Researcher: The target is a DUF952 domain-containing protein from Halobacteria: MAYIAHILAPADWETFEQTEEYRPASLDEQGFVHCSKLGQIVVVADVAHAHRDEWVLLLLDESRLEAPVRYETNEDGGSSFPHVYGPLTLDAVVDSFDFERDQTGFRLPEGLLNYESVR

The starting binder is a nanobody, numbered sequentially along its chain: QVQLVESGGGLVQVGGSLRLSCVVSGSIFGNALIGWYRQAPGKRREMVADIGANVFTDYAGSVKGRFTISRDNAKKTSYLQMNNVKPEDTGVYYCRLEGPGSYWGQGTQVTVSS

Modeller: The structures and binding effects we discuss are all inferred by computation, and none is measured.

Researcher: How would P100R, in the binder's CDR3, change its engagement with the target?

Modeller: It leaves predicted engagement about the same. Pro100 has no consistent contact with the target, and the arginine ends up near the target's Arg101. Two positive charges offer each other no attraction, though there is no evident cost either. The starting design remains the incumbent, the best so far, on which the next step builds.

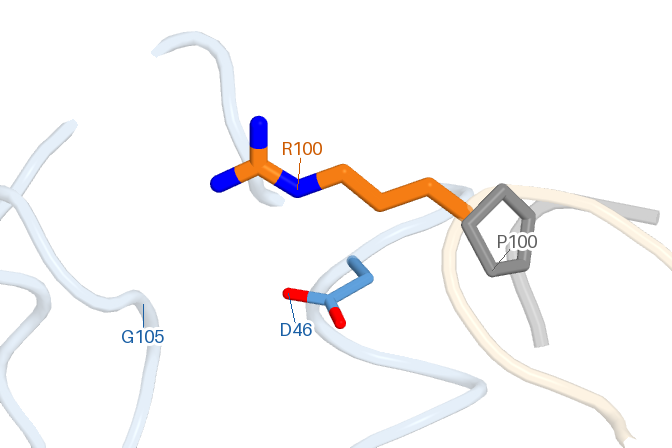
P100R is shown with target Asp46 and Gly105, with the old side chain in gray, the new one in orange and target residues in blue. These views use one predicted model apiece and draw its polar contacts as dashes; the text follows the consensus of the predictions, so the two can differ.

Researcher: Is T57S, in CDR2, favourable or unfavourable for binding?

Modeller: Neither; it looks neutral in the predictions. Thr57 makes no lasting contact, and serine only grazes the target's Ser117 and Arg119. The substitution keeps a hydroxyl and removes a methyl group that apparently does little here. The incumbent stays.

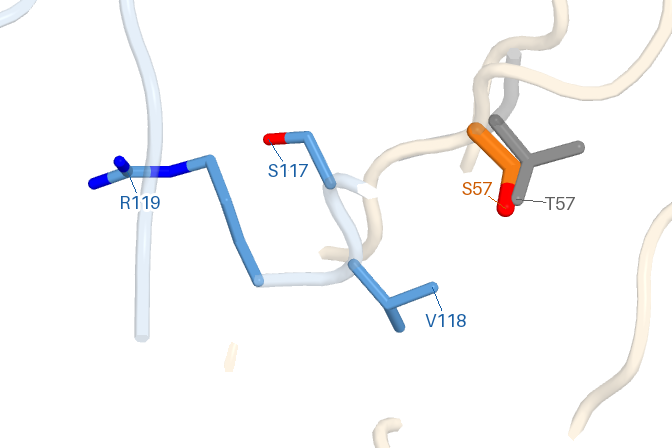
T57S is shown with target Ser117, Val118 and Arg119.

Researcher: Will L33G, in CDR1, let the binder engage the target more strongly?

Modeller: No, it is predicted to engage far less strongly. Leu33 lightly touches the target's Gly39, Gln40, Val43 and Ser79, and with glycine the binder cannot be placed reliably. Leucine may fill space between the target's helix and loop, or help hold the binder's own shape. Either way, light contact does not make a residue dispensable, and Leu33 stays.

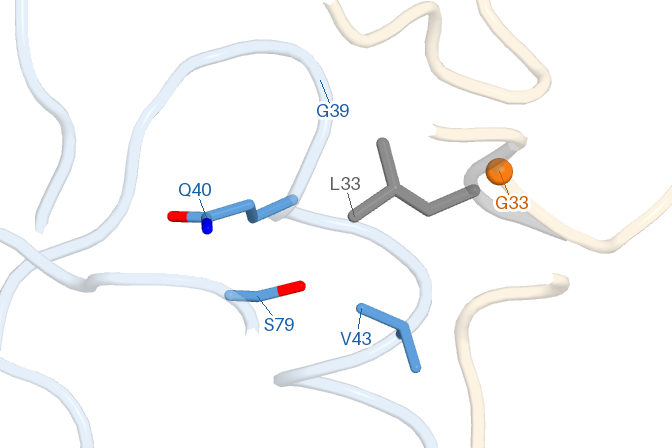
L33G is shown with target Gly39, Gln40, Val43 and Ser79.

Researcher: Is G52L, in CDR2, likely to make the binder stickier toward the target?

Modeller: No, it is expected to be far less sticky. The binder's Gly52 just meets the target's Gly39, and the leucine variant has no dependable bound arrangement. Two facing glycines let backbones approach closely, so I infer that there is too little room for leucine. The incumbent is unchanged.

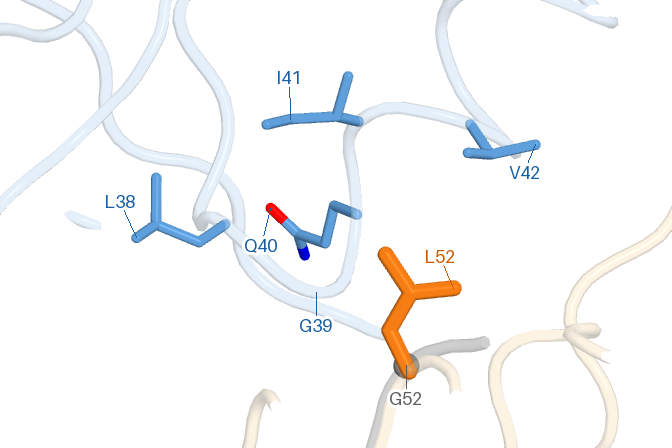
The G52L variant is laid onto the incumbent's pose, with target Leu38, Gly39, Gln40, Ile41 and Val42.

Researcher: Tell me whether the G52L+A53L+N54D variant, all in CDR2, gains or loses affinity.

Modeller: It loses predicted affinity, and it docks differently. Originally, Gly52 and Ala53 skim the target's Gly39, while Asn54 rests against its Leu108. In the new pose, Leu52 lies against the target's Gly39 and Val118, Leu53 meets its Leu108 and Leu113, and Asp54 has no regular partner. The leucines find hydrophobic surface, but perhaps only by displacing the binder from a better fit. None of these substitutions is kept.

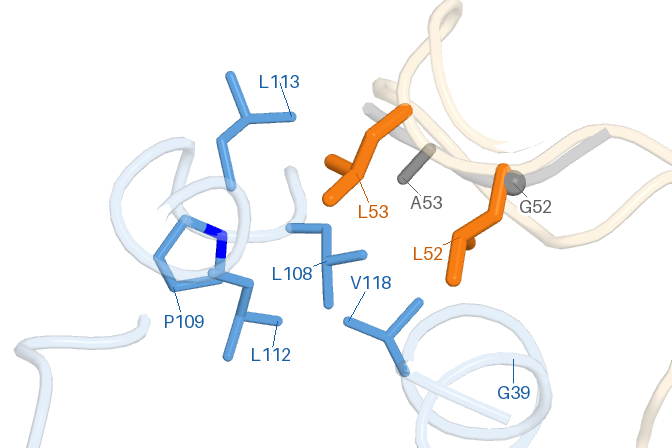
G52L and A53L are shown with the old binder laid onto the new pose, near target Gly39, Leu108, Leu113 and Val118.

Researcher: Is binding preserved with F29I+G30D+T57N, spanning CDR1 and CDR2?

Modeller: Preserved and improved, according to the predictions. Positions 29 and 30 have no consistent target contact before or after. Asn57 brushes the target's Arg119, where threonine had no stable contact, and the binder's framework Arg45 gains a hydrogen bond to the backbone of target Gly77. These modest changes do not clearly explain the gain, and no single substitution can take the credit. All three enter the new incumbent.

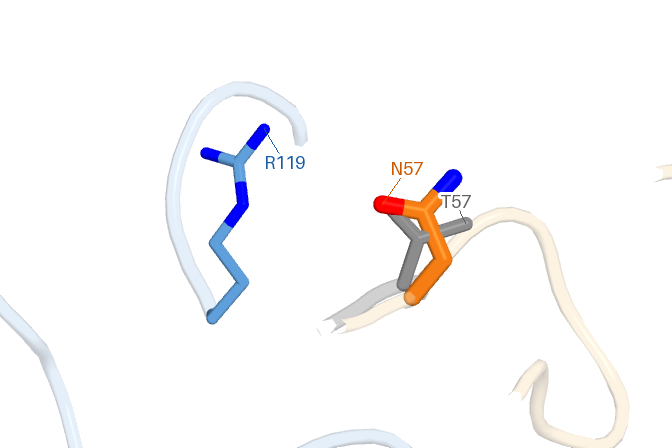
T57N is shown with target Arg119.

Researcher: How would L33D+D58S+E98N, one substitution in each CDR, change engagement?

Modeller: It greatly weakens predicted engagement, leaving no trustworthy pose. In the incumbent, Leu33 sits by the target's helix around Val43, Asp58 forms a salt bridge with its Lys37 and rests against Arg119, and Glu98 hydrogen-bonds to its Ser79. This step puts a charge in a partly hydrophobic spot and removes acidic groups that have partners. Any of these could hurt, and all are discarded.

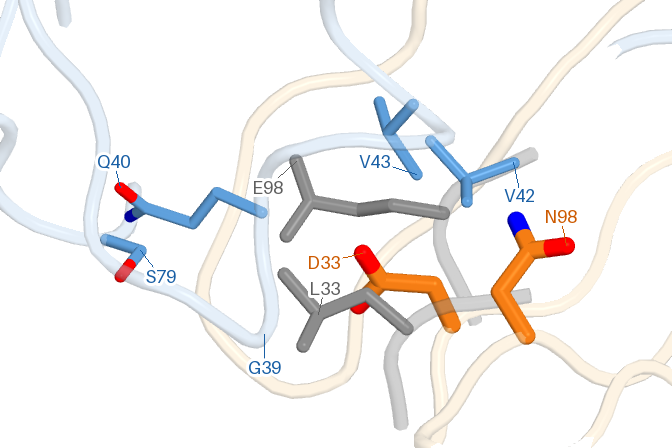
L33D and E98N are shown with target Gly39, Gln40, Val42, Val43 and Ser79.

Researcher: On the current incumbent, is P100R favourable or unfavourable?

Modeller: Neither; its computed effect is again neutral. Neither proline nor arginine holds a contact with the target here, which suggests that this CDR3 position contributes little to the interface. The incumbent keeps Pro100.

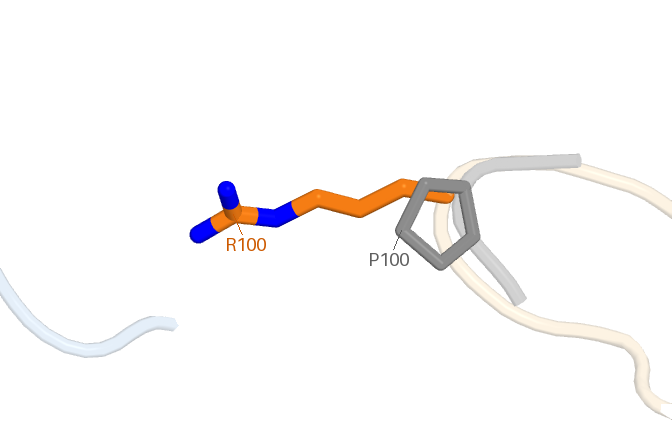
P100R is shown with no target residue close enough to be drawn.

Researcher: Will G52F+N57R+D58V, in CDR2, let the binder engage more strongly?

Modeller: No, modelled binding is far weaker, and no reliable complex emerges. Phenylalanine may crowd the place where Gly52 approaches the target's Gly39. Arginine brings a positive charge to where Asn57 brushes the target's Arg119, and valine cannot replace Asp58's salt bridge to target Lys37. Each is a plausible cause, but this step cannot separate them. The incumbent stands.

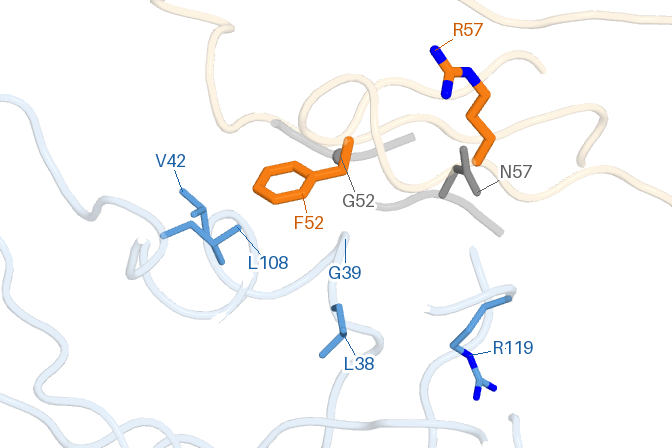
G52F and N57R are shown with target Leu38, Gly39, Val42, Leu108 and Arg119.

Researcher: Is D58E likely to make the binder stickier?

Modeller: No, it is predicted to be far less sticky. Glutamate keeps aspartate's contacts with the target's Lys37 and Arg119, and even adds a salt bridge to Arg119. The binder's Asn31 and Lys64 also gain contacts, with target Val42 and Arg119 respectively. However, framework Tyr37 loses its contact with target Gly78 and its hydrogen bond to the Ser79 backbone, and framework Arg45 loses its bond to target Gly77. The longer side chain may shift the binder enough to loosen the other side of the interface. Asp58 stays.

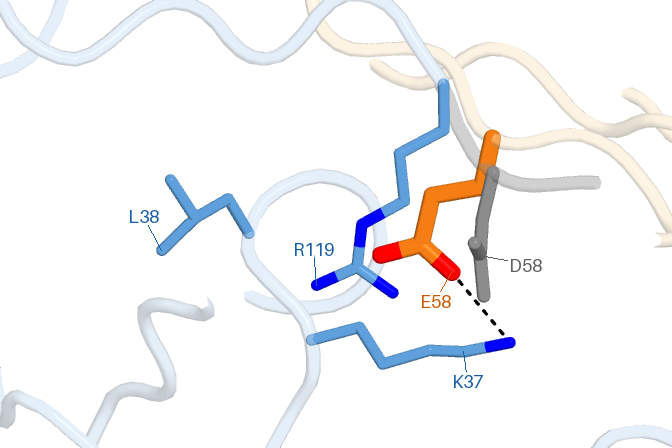
D58E is shown with target Lys37, Leu38 and Arg119.

Researcher: Does the D58G variant gain or lose affinity?

Modeller: It loses a great deal of predicted affinity. Glycine gives up both the salt bridge to the target's Lys37 and the contact with Arg119. Elsewhere, binder Asn31 gains contact with target Val42, while binder Arg45 loses its bond to target Gly77. Together with the glutamate result, this suggests that position 58 needs both a negative charge and aspartate's short reach. The incumbent is retained.

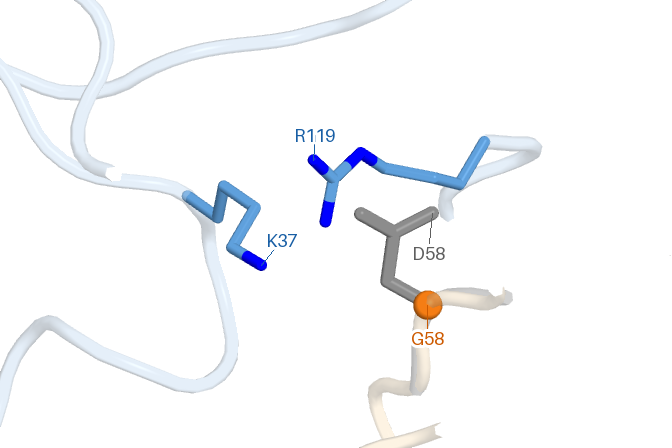
D58G is shown with target Lys37 and Arg119.

Researcher: Is binding preserved with N54G+S102F, in CDR2 and CDR3?

Modeller: Predicted binding is preserved and improved. Asn54 rests against the target's Leu113, whereas glycine only skims Leu108 and Leu113. Ser102 has no stable partner, and phenylalanine just reaches the target's Glu75. Binder Asn31 and Arg96 gain contacts with target Val42 and Gly78 respectively, although hydrogen bonds from binder Tyr37 to target Ser79 and from binder Arg45 to target Gly77 are lost. Removing a polar side chain from beside the leucines may help, but so may the new ring. The pair enters the incumbent together.

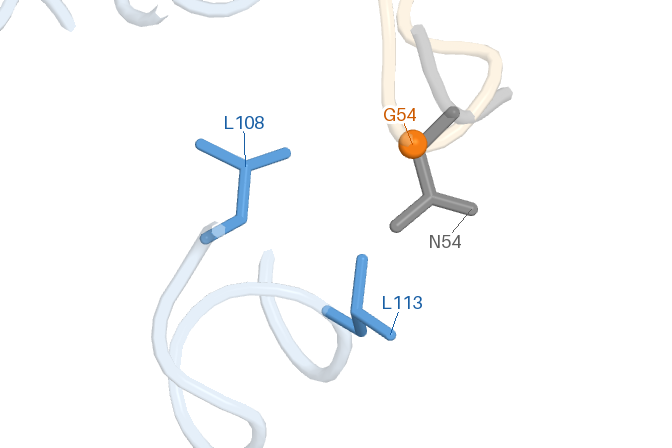
N54G is shown with target Leu108 and Leu113.

Researcher: How would V55G, in CDR2, change engagement?

Modeller: It strengthens modelled engagement. Neither valine nor glycine contacts the target consistently, so the effect looks indirect. The binder's nearby Ala53 now settles against target Leu108, while its Asn57 loses a backbone hydrogen bond to target Ser117. Glycine permits backbone angles that valine disfavours, which may let CDR2 turn more comfortably against the hydrophobic surface. This variant becomes the incumbent.

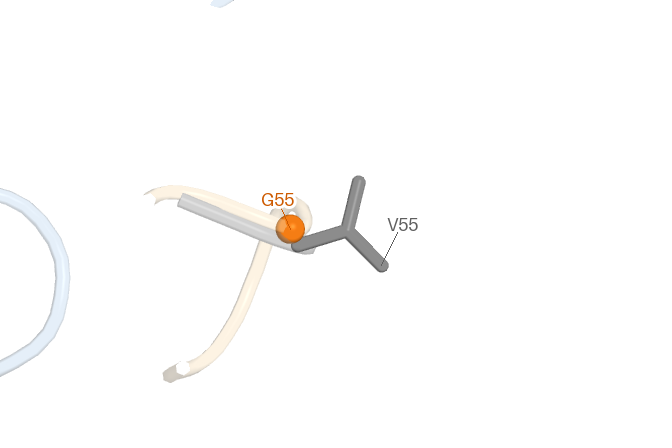
V55G is shown with no target residue near enough to be drawn.

Researcher: Is A53I+G54Y, in the same loop, favourable or unfavourable?

Modeller: Unfavourable, by prediction. Ala53 nestles against the target's Val42 and Leu108, and isoleucine loses those contacts. Tyr54 does more than glycine, lying against target Val42, Leu108 and Leu113 and hydrogen-bonding to the Leu108 backbone, but the binder's Glu98 loses contact with target Val43. The larger residues seem to win new contacts at the expense of the existing fit. Neither is carried forward.

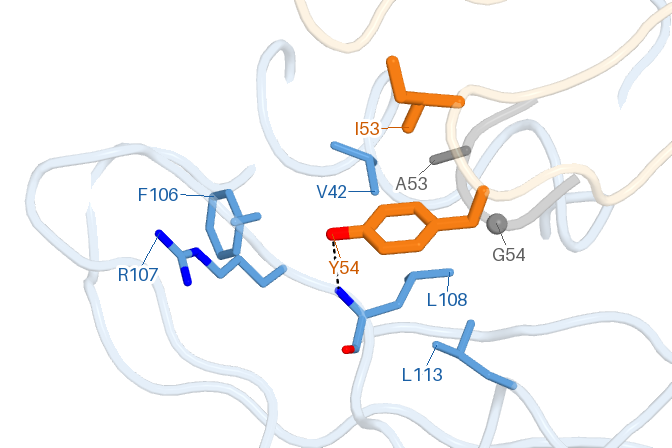
A53I and G54Y are shown with target Val42, Phe106, Arg107, Leu108 and Leu113.

Researcher: Will A53V+F56R, also in CDR2, let the binder engage more strongly?

Modeller: No, it is expected to engage far less strongly, and its placement is uncertain. In the incumbent, Phe56 sits among the target's Leu38, Leu108, Leu112 and Leu113. That hydrophobic cluster suits an aromatic ring and would probably accommodate a charged arginine poorly. Valine might also crowd Ala53's place against target Val42 and Leu108, so the loss cannot be assigned to arginine alone. The incumbent holds.

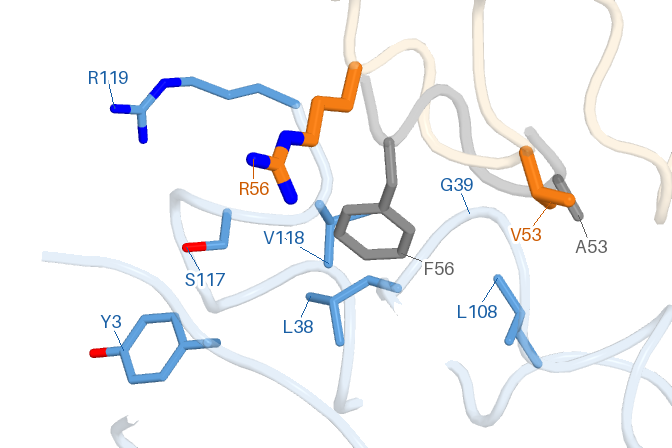
A53V and F56R are shown with target residues including Leu38, Gly39, Leu108 and Arg119.

Researcher: Is G54D likely to make the binder stickier?

Modeller: No, the prediction makes it far less sticky. Aspartate presses against the target's Leu108, where glycine only skims Leu108 and Leu113, and the binder's Ala53 loses its own contact with that Leu108. A carboxylate beside leucine gives up some water without gaining a charged partner, and it may displace Ala53 as well. Gly54 stays.

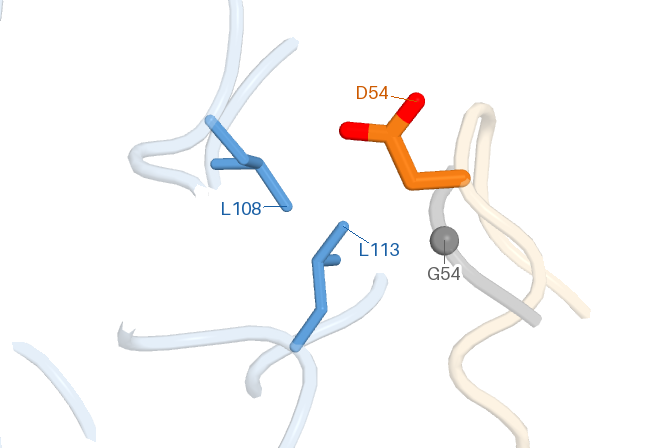
G54D is shown with target Leu108 and Leu113.

Researcher: Tell me whether the G52I+A53V variant gains or loses affinity.

Modeller: Its computed affinity falls sharply, with no credible pose to inspect. Branched side chains replace Gly52, next to the target's Gly39, and Ala53, against its Val42 and Leu108. Crowding is a reasonable inference, since every variant that enlarges position 52 fares worse, although valine's share is unknown. Both substitutions are dropped.

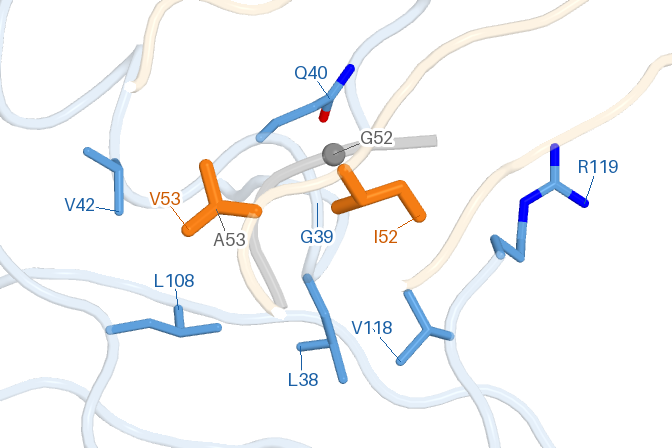
G52I and A53V are shown with target residues including Leu38, Gly39, Val42 and Leu108.

Researcher: Is binding preserved with G99R, in CDR3?

Modeller: Yes, it is essentially preserved in the predictions. Gly99 has no persistent target contact, and arginine only grazes the target's Val43, which offers its charge no partner. The incumbent keeps glycine.

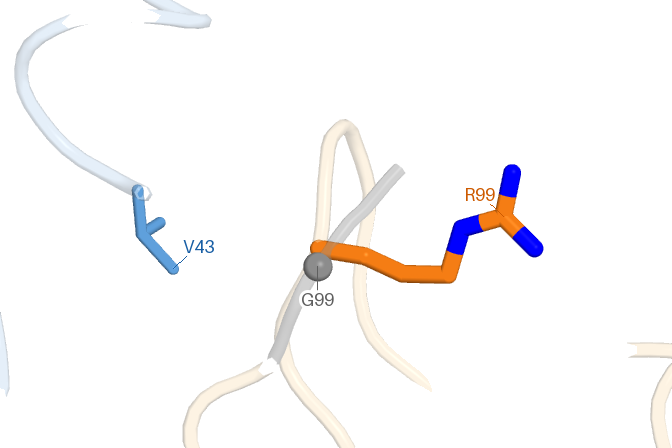
G99R is shown with target Val43.

Researcher: Which design is best overall?

Modeller: The incumbent carrying F29I+G30D+N54G+V55G+T57N+S102F is predicted to bind far better than the start, with a confidently modelled interface. Its sequence is: QVQLVESGGGLVQVGGSLRLSCVVSGSIIDNALIGWYRQAPGKRREMVADIGAGGFNDYAGSVKGRFTISRDNAKKTSYLQMNNVKPEDTGVYYCRLEGPGFYWGQGTQVTVSS

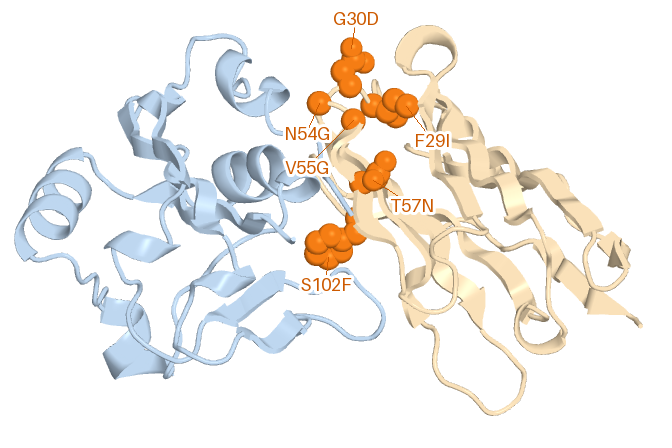
The whole final complex is shown with the target in pale blue, the binder in pale orange and the side chains that differ from the start as orange spheres.

Researcher: What does this target want from a binder?

Modeller: The predictions favour a compact CDR2 against the target's hydrophobic surface. The binder's aromatic Phe56 sits among target Leu38, Leu108, Leu112 and Leu113, its small Ala53 meets target Val42 and Leu108, and Asn31 from CDR1 also covers that valine. Glycine is favoured at binder positions 52 and 55, and at 54, although its gain there comes paired with Phe102.

They also favour acidic side chains facing the target's basic ones. The binder's Asp50 and Asp58 form salt bridges with target Lys37, and Asp58 also pairs with target Arg119. Along the target's loop from Glu75 to Ser79, the modelled interface uses aromatic and polar groups. Framework Tyr37 and Trp104 lie against the loop's glycines, with Tyr37 bonding to the Ser79 backbone. The binder's Arg96 forms a salt bridge with target Glu75, which Phe102 also contacts, and binder Arg96 and Glu98 hydrogen-bond to target Ser79. Several of these roles rest on modelled contacts alone, without a substitution to test them.

The predictions disfavour stripping the side chain from the binder's Leu33, adding bulk at 52, placing aspartate at 54, and lengthening or removing Asp58's side chain. Larger residues at 53 and arginine at 56 also look risky, though they appear only in combinations. A substitution that adds a local contact can still lower predicted affinity, so the fit of the whole interface is what needs preserving.